Target: response regulatory domain-containing protein from Pseudomonadota.

Target sequence: MRILLVDDDPFMLSMLADMLEDLGQLNVRSESDARQALLVLPQYRPDLLVCDLSMPEMDGIEFLRKAADSHFGGTVALLSGMDAGIRQAAETLARAHGLTLLGTIAKPATPAALAELLTQAAARRAG

Starting antibody Fv (heavy chain H:, light chain L:, each numbered sequentially): VH: EVQLQESGPSLVKPSQTLSLTCSVTGVDITGRLWNWIRKFPGNKFEYMGYIFSERSVLYNPSLKSRISFTRDTSKNQFYLKLNSVTTEDTATYYCAILPIPIWGAGTTVTVSS VL: DVVMTQSPVSLPVSLGDQASISCRSSQSLKMIFGFAYLHWFLQKPGQSPKLLIYKVSRRKSGVPDRFSGSGSGTDFTFKISRVEAEDLGVYFCFQSNDPPITFGGGTKLEIK

Predicted complex (target, then binder):
Amino acid sequence: MRILLVDDDPFMLSMLADMLEDLGQLNVRSESDARQALLVLPQYRPDLLVCDLSMPEMDGIEFLRKAADSHFGGTVALLSGMDAGIRQAAETLARAHGLTLLGTIAKPATPAALAELLTQAAARRAG
Amino acid sequence: EVQLQESGPSLVKPSQTLSLTCSVTGVDITGRLWNWIRKFPGNKFEYMGYIFSERSVLYNPSLKSRISFTRDTSKNQFYLKLNSVTTEDTATYYCAILPIPIWGAGTTVTVSS
Amino acid sequence: DVVMTQSPVSLPVSLGDQASISCRSSQSLKMIFGFAYLHWFLQKPGQSPKLLIYKVSRRKSGVPDRFSGSGSGTDFTFKISRVEAEDLGVYFCFQSNDPPITFGGGTKLEIK
């Protein structure tokens, strides 16, 4: 399973990648710049996109819209304590464009929350 | 396996710029946190900072006016420049990946006239 | 900046003894994804640092089980259950939990 992490905090990216490796994930790519992440999408073609909503220059909803416009068809999870309105906007966007939103993970994410997310992502690929 | 190797001059004169290269094998440097650390005589380590990308760097505030990091992804290398060195910059310089450290072998730099 | 205070500075031992080294942080190391990023390494003269324990208590692959780490919050401990000659050198703690990364002052493990 290929995983792309997008978060403007490179320290957080390195910690998240470390935990995913602990959980057995070997194909993880990190981007600290949302625009660069959009360029990476068609080449890397991730099965799971984990995106922070509180990025400078481009929030996670705007990022998801642009990813959908470029025909990203994988599953998505959002990082943050985002409110219900932002979550609902992301779910609406996903429905309209065929994106599968697995849910949100509060920061700091726990190993249990990430393990559950990975189980859901794997089930969607199989199913 | 990931390997890091520092290279550069072993002797630099005061007031000059120290330039070091870290060559990385076993992993693409994009998307990872690359760090410079130095060890002074007397077993004192100092964190110098990291580079993640061209727009994402952190410098130790004590060095901020004199230090810069760059990288070349096509060569899989990242670089340290330290301006206006003094004898107090004499140290062994290491490159490392974090948050779980893998260290380079280190390169000893002496600043002396 | 998080200040790491390591004690003792020098630890004389006989081979076969237990060794214990303390590392204290000036502020609590917040758990990140369920772990505090506090690590222990050994440096012998002329050699690269060798990671022994990471994330408080995890042994790096290939490190003998006589090495262990424990602690939480501000207080962390590194132990060698039975010191061998190959264990001599200077031990350091460091934290990669909160930037900037900071190091303990070192503990020289040496023969009595």
């Amino acid at each position: 399973m290929r995983i792309l992490l997008v978060d403007d905090d490179p320290f957080m990216l390195s910690m998240l990648a470390d935990m995913l490796e602990d959980l057995g994930q070997l194909n993880v790519r990190s981007e600290s710049d949302a625009r660069q992440a959009l360029l990476v999408l068609p080449q890397y073609r991730p099965d799971l996109l984990v995106c922070d909503l509180s990025m400078p220059e481009m929030d996670g909803i705007e990022f998801l819209r642009k990813a959908a416009d470029s025909h990203f068809g994988g599953t998505v999870a959002l990082l943050s304590g985002m409110d219900a309105g932002i979550r609902q906007a992301a779910e609406t966007l996903a429905r309209a464009h065929g994106l599968t939103l697995l849910g949100t993970i509060a920061k700091p994410a726990t190993p249990a929350a990430l393990a559950e997310l990975l189980t859901q992502a794997a089930a969607r690929r199989a199913g | 396996e990931v390997q890091l190797q520092e290279s550069g001059p072993s002797l630099v004169k005061p007031s000059q710029t120290l330039s070091l290269t870290c060559s990385v094998t076993g992993v693409d440097i994009t998307g990872r946190l690359w760090n410079w650390i130095r060890k002074f005589p007397g077993n004192k380590f100092e964190y110098m900072g990291y580079i993640f990308s061209e727009r994402s760097v952190l410098y130790n505030p004590s060095l901020k006016s004199r230090i810069s990091f760059t990288r070349d992804t096509s060569k899989n290398q990242f670089y340290l420049k330290l301006n206006s060195v003094t004898t107090e910059d004499t140290a062994t310089y290491y490159c490392a990946i974090l948050p779980i450290p893998i260290w380079g072998a280190g390169t000893t730099v002496t600043v002396s006239s | 900046d998080v200040v790491m205070t390591q004690s003792p500075v020098s630890l004389p031992v006989s081979l076969g003894d237990q060794a214990s080294i303390s590392c204290r942080s000036s502020q609590s190391l917040k758990m990140i994804f369920g772990f505090a990023y506090l690590h222990w390494f050994l440096q012998k003269p002329g050699q690269s640092p060798k990671l022994l324990i990471y994330k408080v208590s995890r042994r790096k692959s290939g490190v003998p089980d006589r090495f262990s780490g424990s602690g939480s919050g501000t207080d962390f401990t590194f132990k060698i259950s039975r010191v061998e000659a190959e264990d001599l050198g200077v031990y350091f703690c460091f934290q990669s939990n909160d930037p900037p990364i900071t190091f303990g002052g070192g503990t020289k493990l040496e023969i009595k």

All structures and binding effects described here were predicted by computation, and none was measured.

## Round 1: L:P99Q

The first change replaced L:P99, a CDR-L3 proline that rested against target F11. For this variant, predicted affinity fell relative to the starting design, which remained the template. Glutamine still reached F11, so the loss may reflect a flexible, polar side chain suiting that aromatic ring less well than proline did.

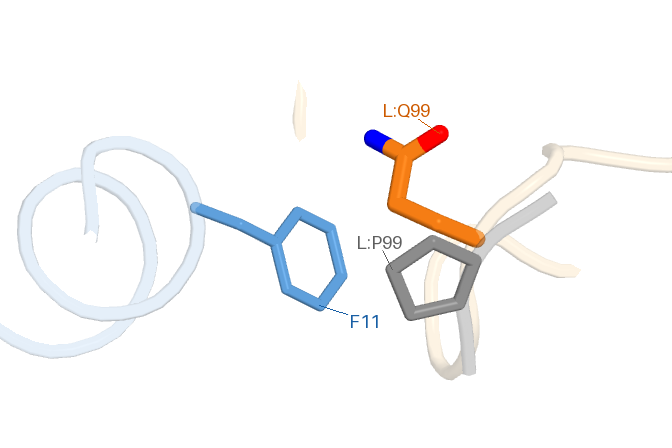
L:P99Q beside target F11, with the old side chain in gray, the new one in orange and the target in blue. Throughout, dashed lines are the polar contacts of just the one model drawn; the text follows the consensus of the predictions, so the two can differ.

## Round 2: L:M31Y/L:F35Q

Both changes lay in CDR-L1, where L:M31 had no consistent target contact and L:F35 only grazed target D22 and P111. The computed reading was a large loss in affinity. No reliable bound arrangement emerged, so the loss could not be traced to either change, and the pair was dropped.

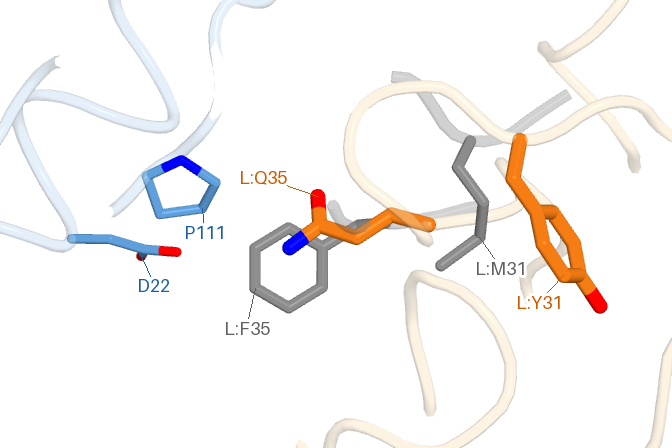
L:M31Y/L:F35Q overlaid on the template's pose, near target D22 and P111.

## Round 3: H:E54D

This change shortened an acidic CDR-H2 side chain that had no lasting contact with the target. When it was introduced, modelled binding weakened, and the template stood. The aspartate formed a hydrogen bond to target S32, but H:R55 lost its salt bridge to target D33 and H:L33 lost its packing against target F11. The new bond may have come with a small, unfavorable shift across the interface.

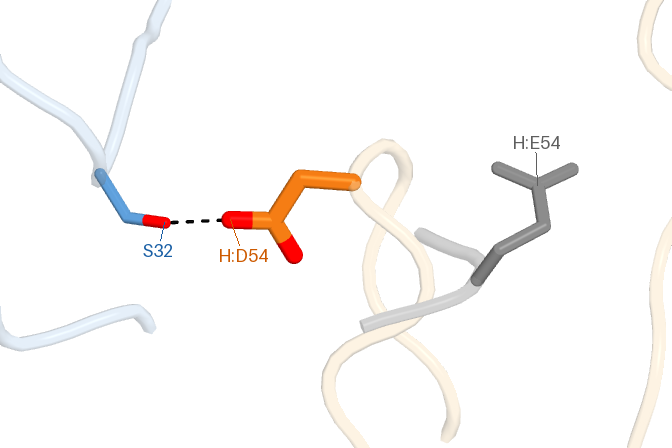
H:E54D beside target S32, with the old binder overlaid on the new pose.

## Round 4: L:M31Y/L:P99Q

This round combined changes at L:M31, which had no regular partner, and L:P99, which lay against target F11. For predicted binding, the pair was inconsequential, and it was not kept. The tyrosine found no stable contact, the glutamine still met F11, and L:K55 lost its salt bridge to target D22. Comparison with round 1 suggested that L:M31Y offset the cost of L:P99Q, though the contacts did not show how.

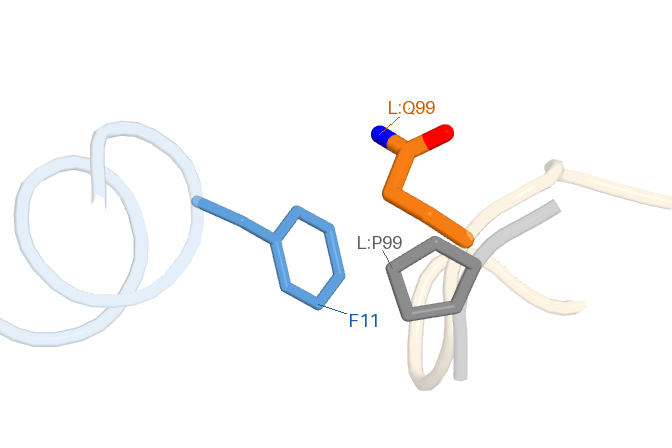
The L:P99Q change of the pair, beside target F11.

## Round 5: L:N97Y

Tyrosine replaced L:N97, a CDR-L3 residue that brushed target F11 and M15. Carrying it, the binder was predicted to bind far worse than the template, which was retained. The variant could not be placed on the target with confidence. A large ring probably did not fit so close to the target helix bearing those two residues.

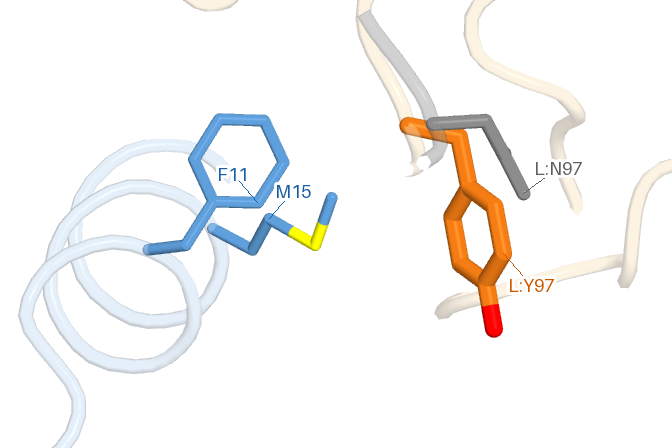
L:N97Y with target F11 and M15.

## Round 6: H:E54D/L:P99Q

Two earlier changes came together, at H:E54, which lacked a steady partner, and L:P99, which touched target F11. The computed affinity of the pair trailed that of the template, and neither was adopted. Glutamine kept the F11 contact, and the pattern of round 3 returned: a hydrogen bond to target S32 appeared, while H:L33 parted from F11 and H:R55 from target D33. Apparently neither change compensated for the other.

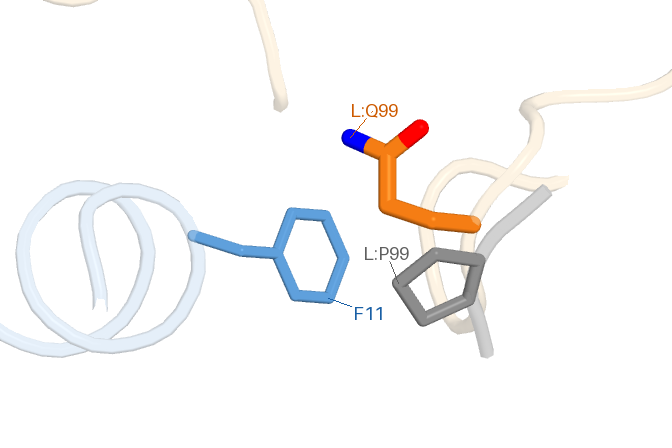
L:P99Q in the double variant, next to target F11.

## Round 7: H:S56W

Tryptophan replaced a small CDR-H2 serine that lightly touched target P10 and S32. For this variant, predicted affinity fell steeply, leaving the template unchanged. No dependable complex was obtained. The likeliest explanation was crowding, with the bulky indole needing more room than this edge of the interface offered.

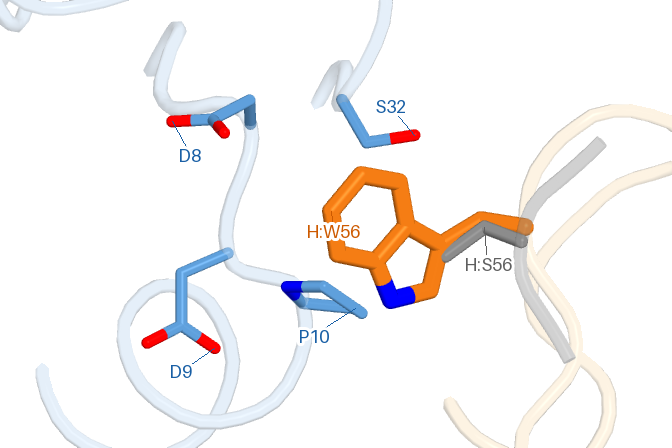
H:S56W overlaid on the template's pose, with target D8, D9, P10 and S32.

## Round 8: L:Y37V

In CDR-L1, L:Y37 lay against target M15 and hydrogen-bonded to target D18. The prediction for valine pointed to a large loss in affinity, and the change was discarded. The variant had no convincing binding mode. Valine is short and has no hydroxyl, so it probably gave up both the nonpolar contact and the hydrogen bond.

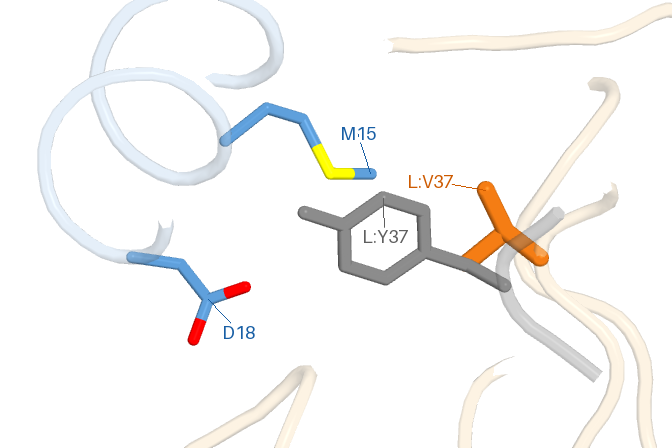
L:Y37V overlaid on the template's pose, with target M15 and D18.

## Round 9: L:K30L/L:N97T

L:K30 in CDR-L1 had no persistent target contact, while L:N97 skimmed target F11 and M15. When leucine and threonine were introduced, modelled binding improved, and this variant became the template.

Leucine likewise had no regular partner, threonine touched the same two residues lightly, and L:I32 lost its packing against target M15. The contacts therefore did not explain the gain, and neither change could be credited alone. Compact threonine did seem to be tolerated where tyrosine had not been.

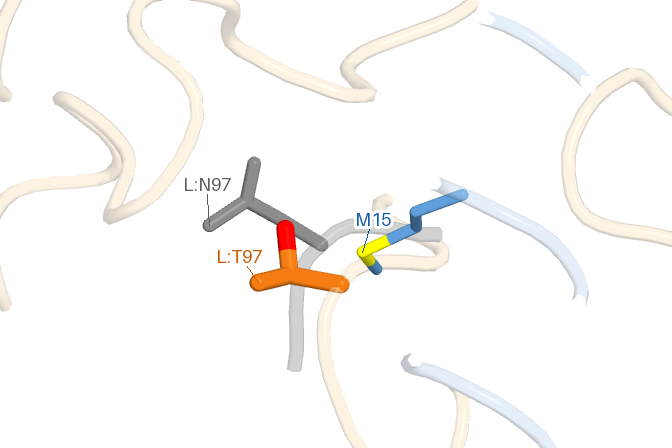
The L:N97T change of the pair, beside target M15.

## Round 10: H:F52S

Serine replaced H:F52, whose ring in CDR-H2 nestled against target P10, L13, S30 and S32. For predicted binding, this was very harmful, and the template kept its phenylalanine. No trustworthy bound structure was found. The ring had bridged a target helix and the neighboring strand, a surface that a small polar residue presumably could not cover.

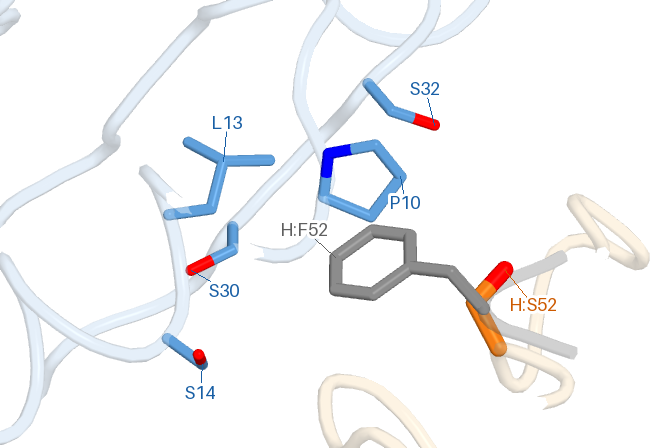
H:F52S with target P10, L13, S14, S30 and S32.

## Round 11: L:F33I

In the template, L:F33 of CDR-L1 sat against target M12, M15 and M19. Carrying isoleucine there, the binder was predicted to bind better, and the change was carried forward. Isoleucine kept all three methionine contacts and added target L16, while L:Y37 gained a hydrogen bond to the backbone of target M15. The smaller, branched side chain may have fitted this hydrophobic patch more closely and let the loop settle.

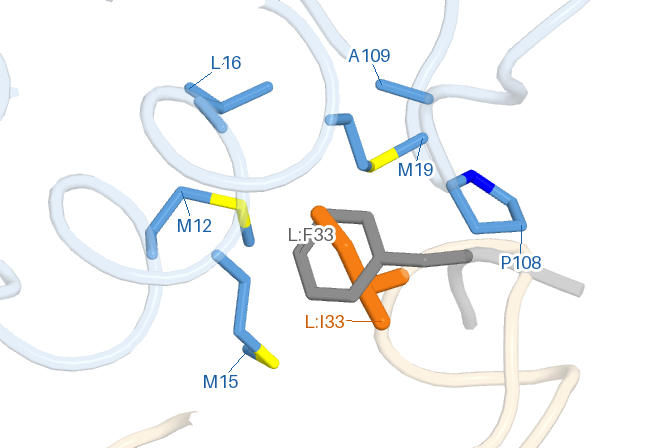
L:F33I among target M12, M15, L16, M19, P108 and A109.

## Round 12: L:F35Q

Glutamine replaced L:F35, which by now had no consistent contact with the target. The predicted affinity exceeded that of the template, and the variant took its place. Glutamine made only glancing contact with target M19 and P111, and a neutral polar group may have suited this rim position. The same change had been part of the large loss in round 2, so its effect likely depended on context, either the accompanying L:M31Y or the changes adopted since.

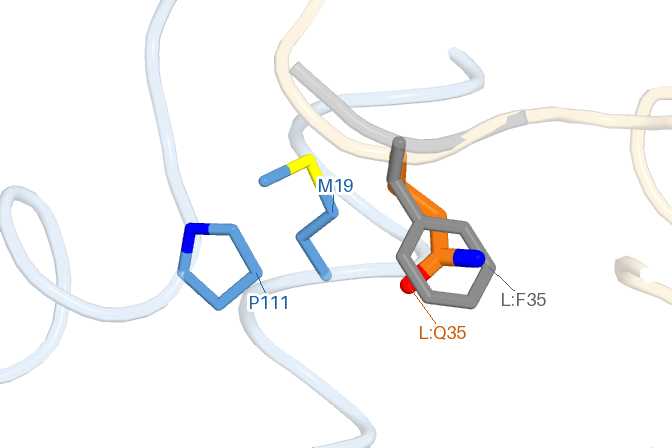
L:F35Q near target M19 and P111.

## Round 13: L:Q35E

Glutamate replaced the new glutamine, which had just reached target M19 and P111. For this variant, computed affinity dropped sharply, and glutamine stayed. The complex could not be modelled reliably. Because the two side chains are nearly the same size, charge was the probable cause, perhaps through repulsion from nearby target D22.

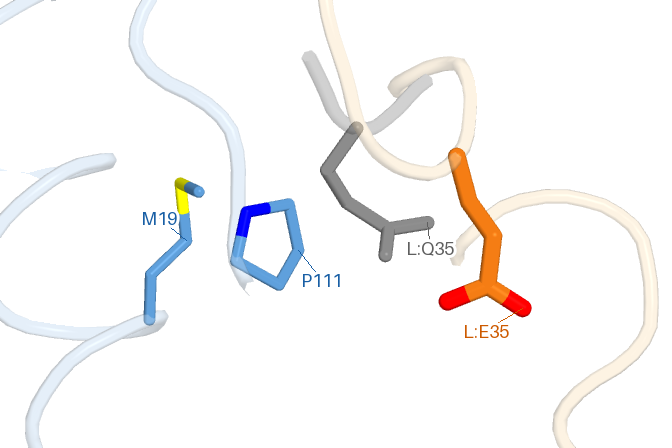
L:Q35E overlaid on the template's pose, with target M19 and P111.

## Round 14: L:S96G

This change removed the side chain of L:S96, a CDR-L3 residue in marginal contact with target F11 and M15. The prediction indicated no real difference in affinity, so the template kept serine. Glycine made the same faint contacts, and H:P99 gained packing against target D18. The serine hydroxyl seemed to contribute little.

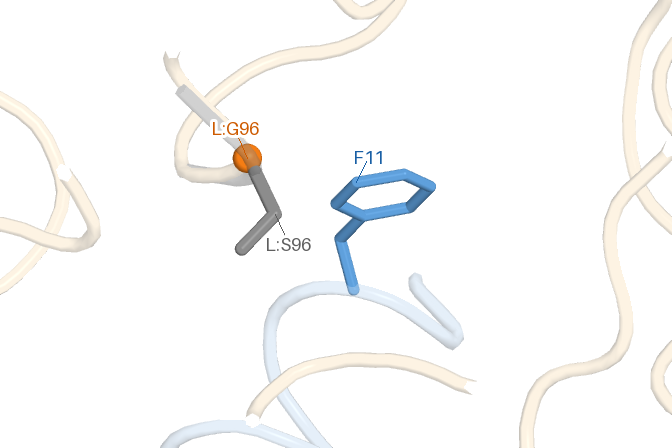
L:S96G beside target F11.

## Round 15: L:P99V

Valine replaced the CDR-L3 proline that leaned on target F11. Once it was introduced, predicted binding weakened greatly, and it was not retained. Valine made no stable target contact, and L:T97 lost its packing against target M15. With both a polar and a nonpolar replacement faring worse on their own, proline's ring shape or its restraint of the loop probably mattered more than hydrophobicity alone.

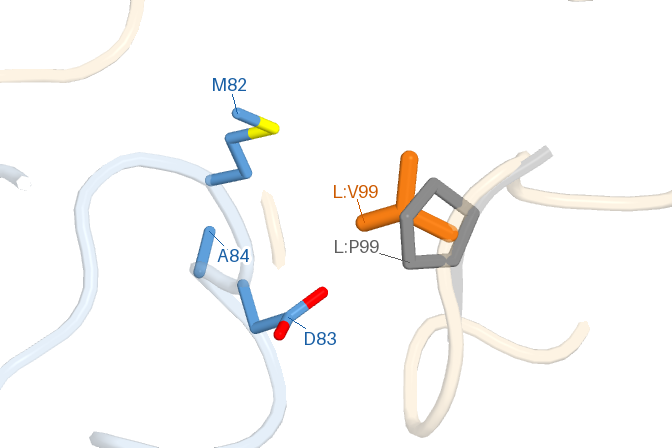
L:P99V with target M82, D83 and A84, the old binder overlaid on the new pose.

## Final design and target preferences

The best design was the template from round 12, carrying L:K30L/L:F33I/L:F35Q/L:N97T. It was predicted to bind far better than the starting design, with a confidently modelled interface.

Final sequence: VH: EVQLQESGPSLVKPSQTLSLTCSVTGVDITGRLWNWIRKFPGNKFEYMGYIFSERSVLYNPSLKSRISFTRDTSKNQFYLKLNSVTTEDTATYYCAILPIPIWGAGTTVTVSS VL: DVVMTQSPVSLPVSLGDQASISCRSSQSLLMIIGQAYLHWFLQKPGQSPKLLIYKVSRRKSGVPDRFSGSGSGTDFTFKISRVEAEDLGVYFCFQSTDPPITFGGGTKLEIK

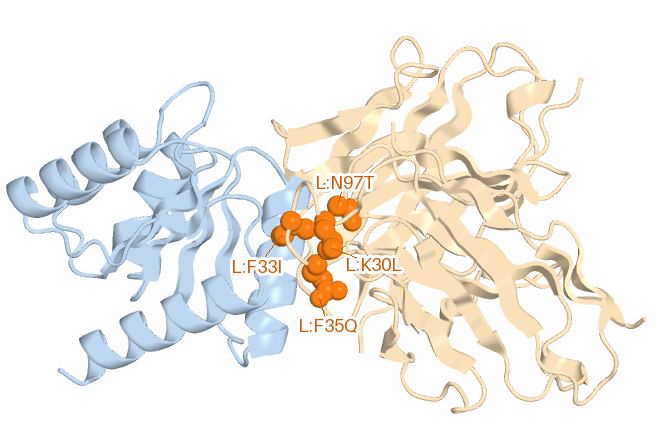
The whole final complex, with the target in pale blue, the binder in pale orange and side chains that differ from the start as orange spheres.

The predictions favored a binder that covered the nonpolar face of the target helix running from P10 to D22. At one end, the aromatic H:Y50 and H:F52 covered target P10, while H:L33, H:Y50, L:P99 and L:I101 surrounded target F11. Further along, H:P99 and L:T97 met target M15, and the branched L:I33 suited target M15, L16 and M19 better than phenylalanine.

The acidic end was matched by hydrogen-bond donors and positive charge. L:Y37 both packed and donated a bond to target D18, L:K55 paired with target D18 and D22, and L:R58 paired with D22, although neither basic residue was varied. Nearby, L:G34 made a backbone hydrogen bond with target A109.

Overall, the predictions favored keeping the rings of H:F52, L:Y37 and L:P99, compact residues at H:56 and L:97, isoleucine at L:33 and, in the final background, neutral glutamine at L:35. They argued against bulky aromatics at H:56 or L:97, negative charge at L:35, and shortening H:E54 to aspartate, even though that added a hydrogen bond.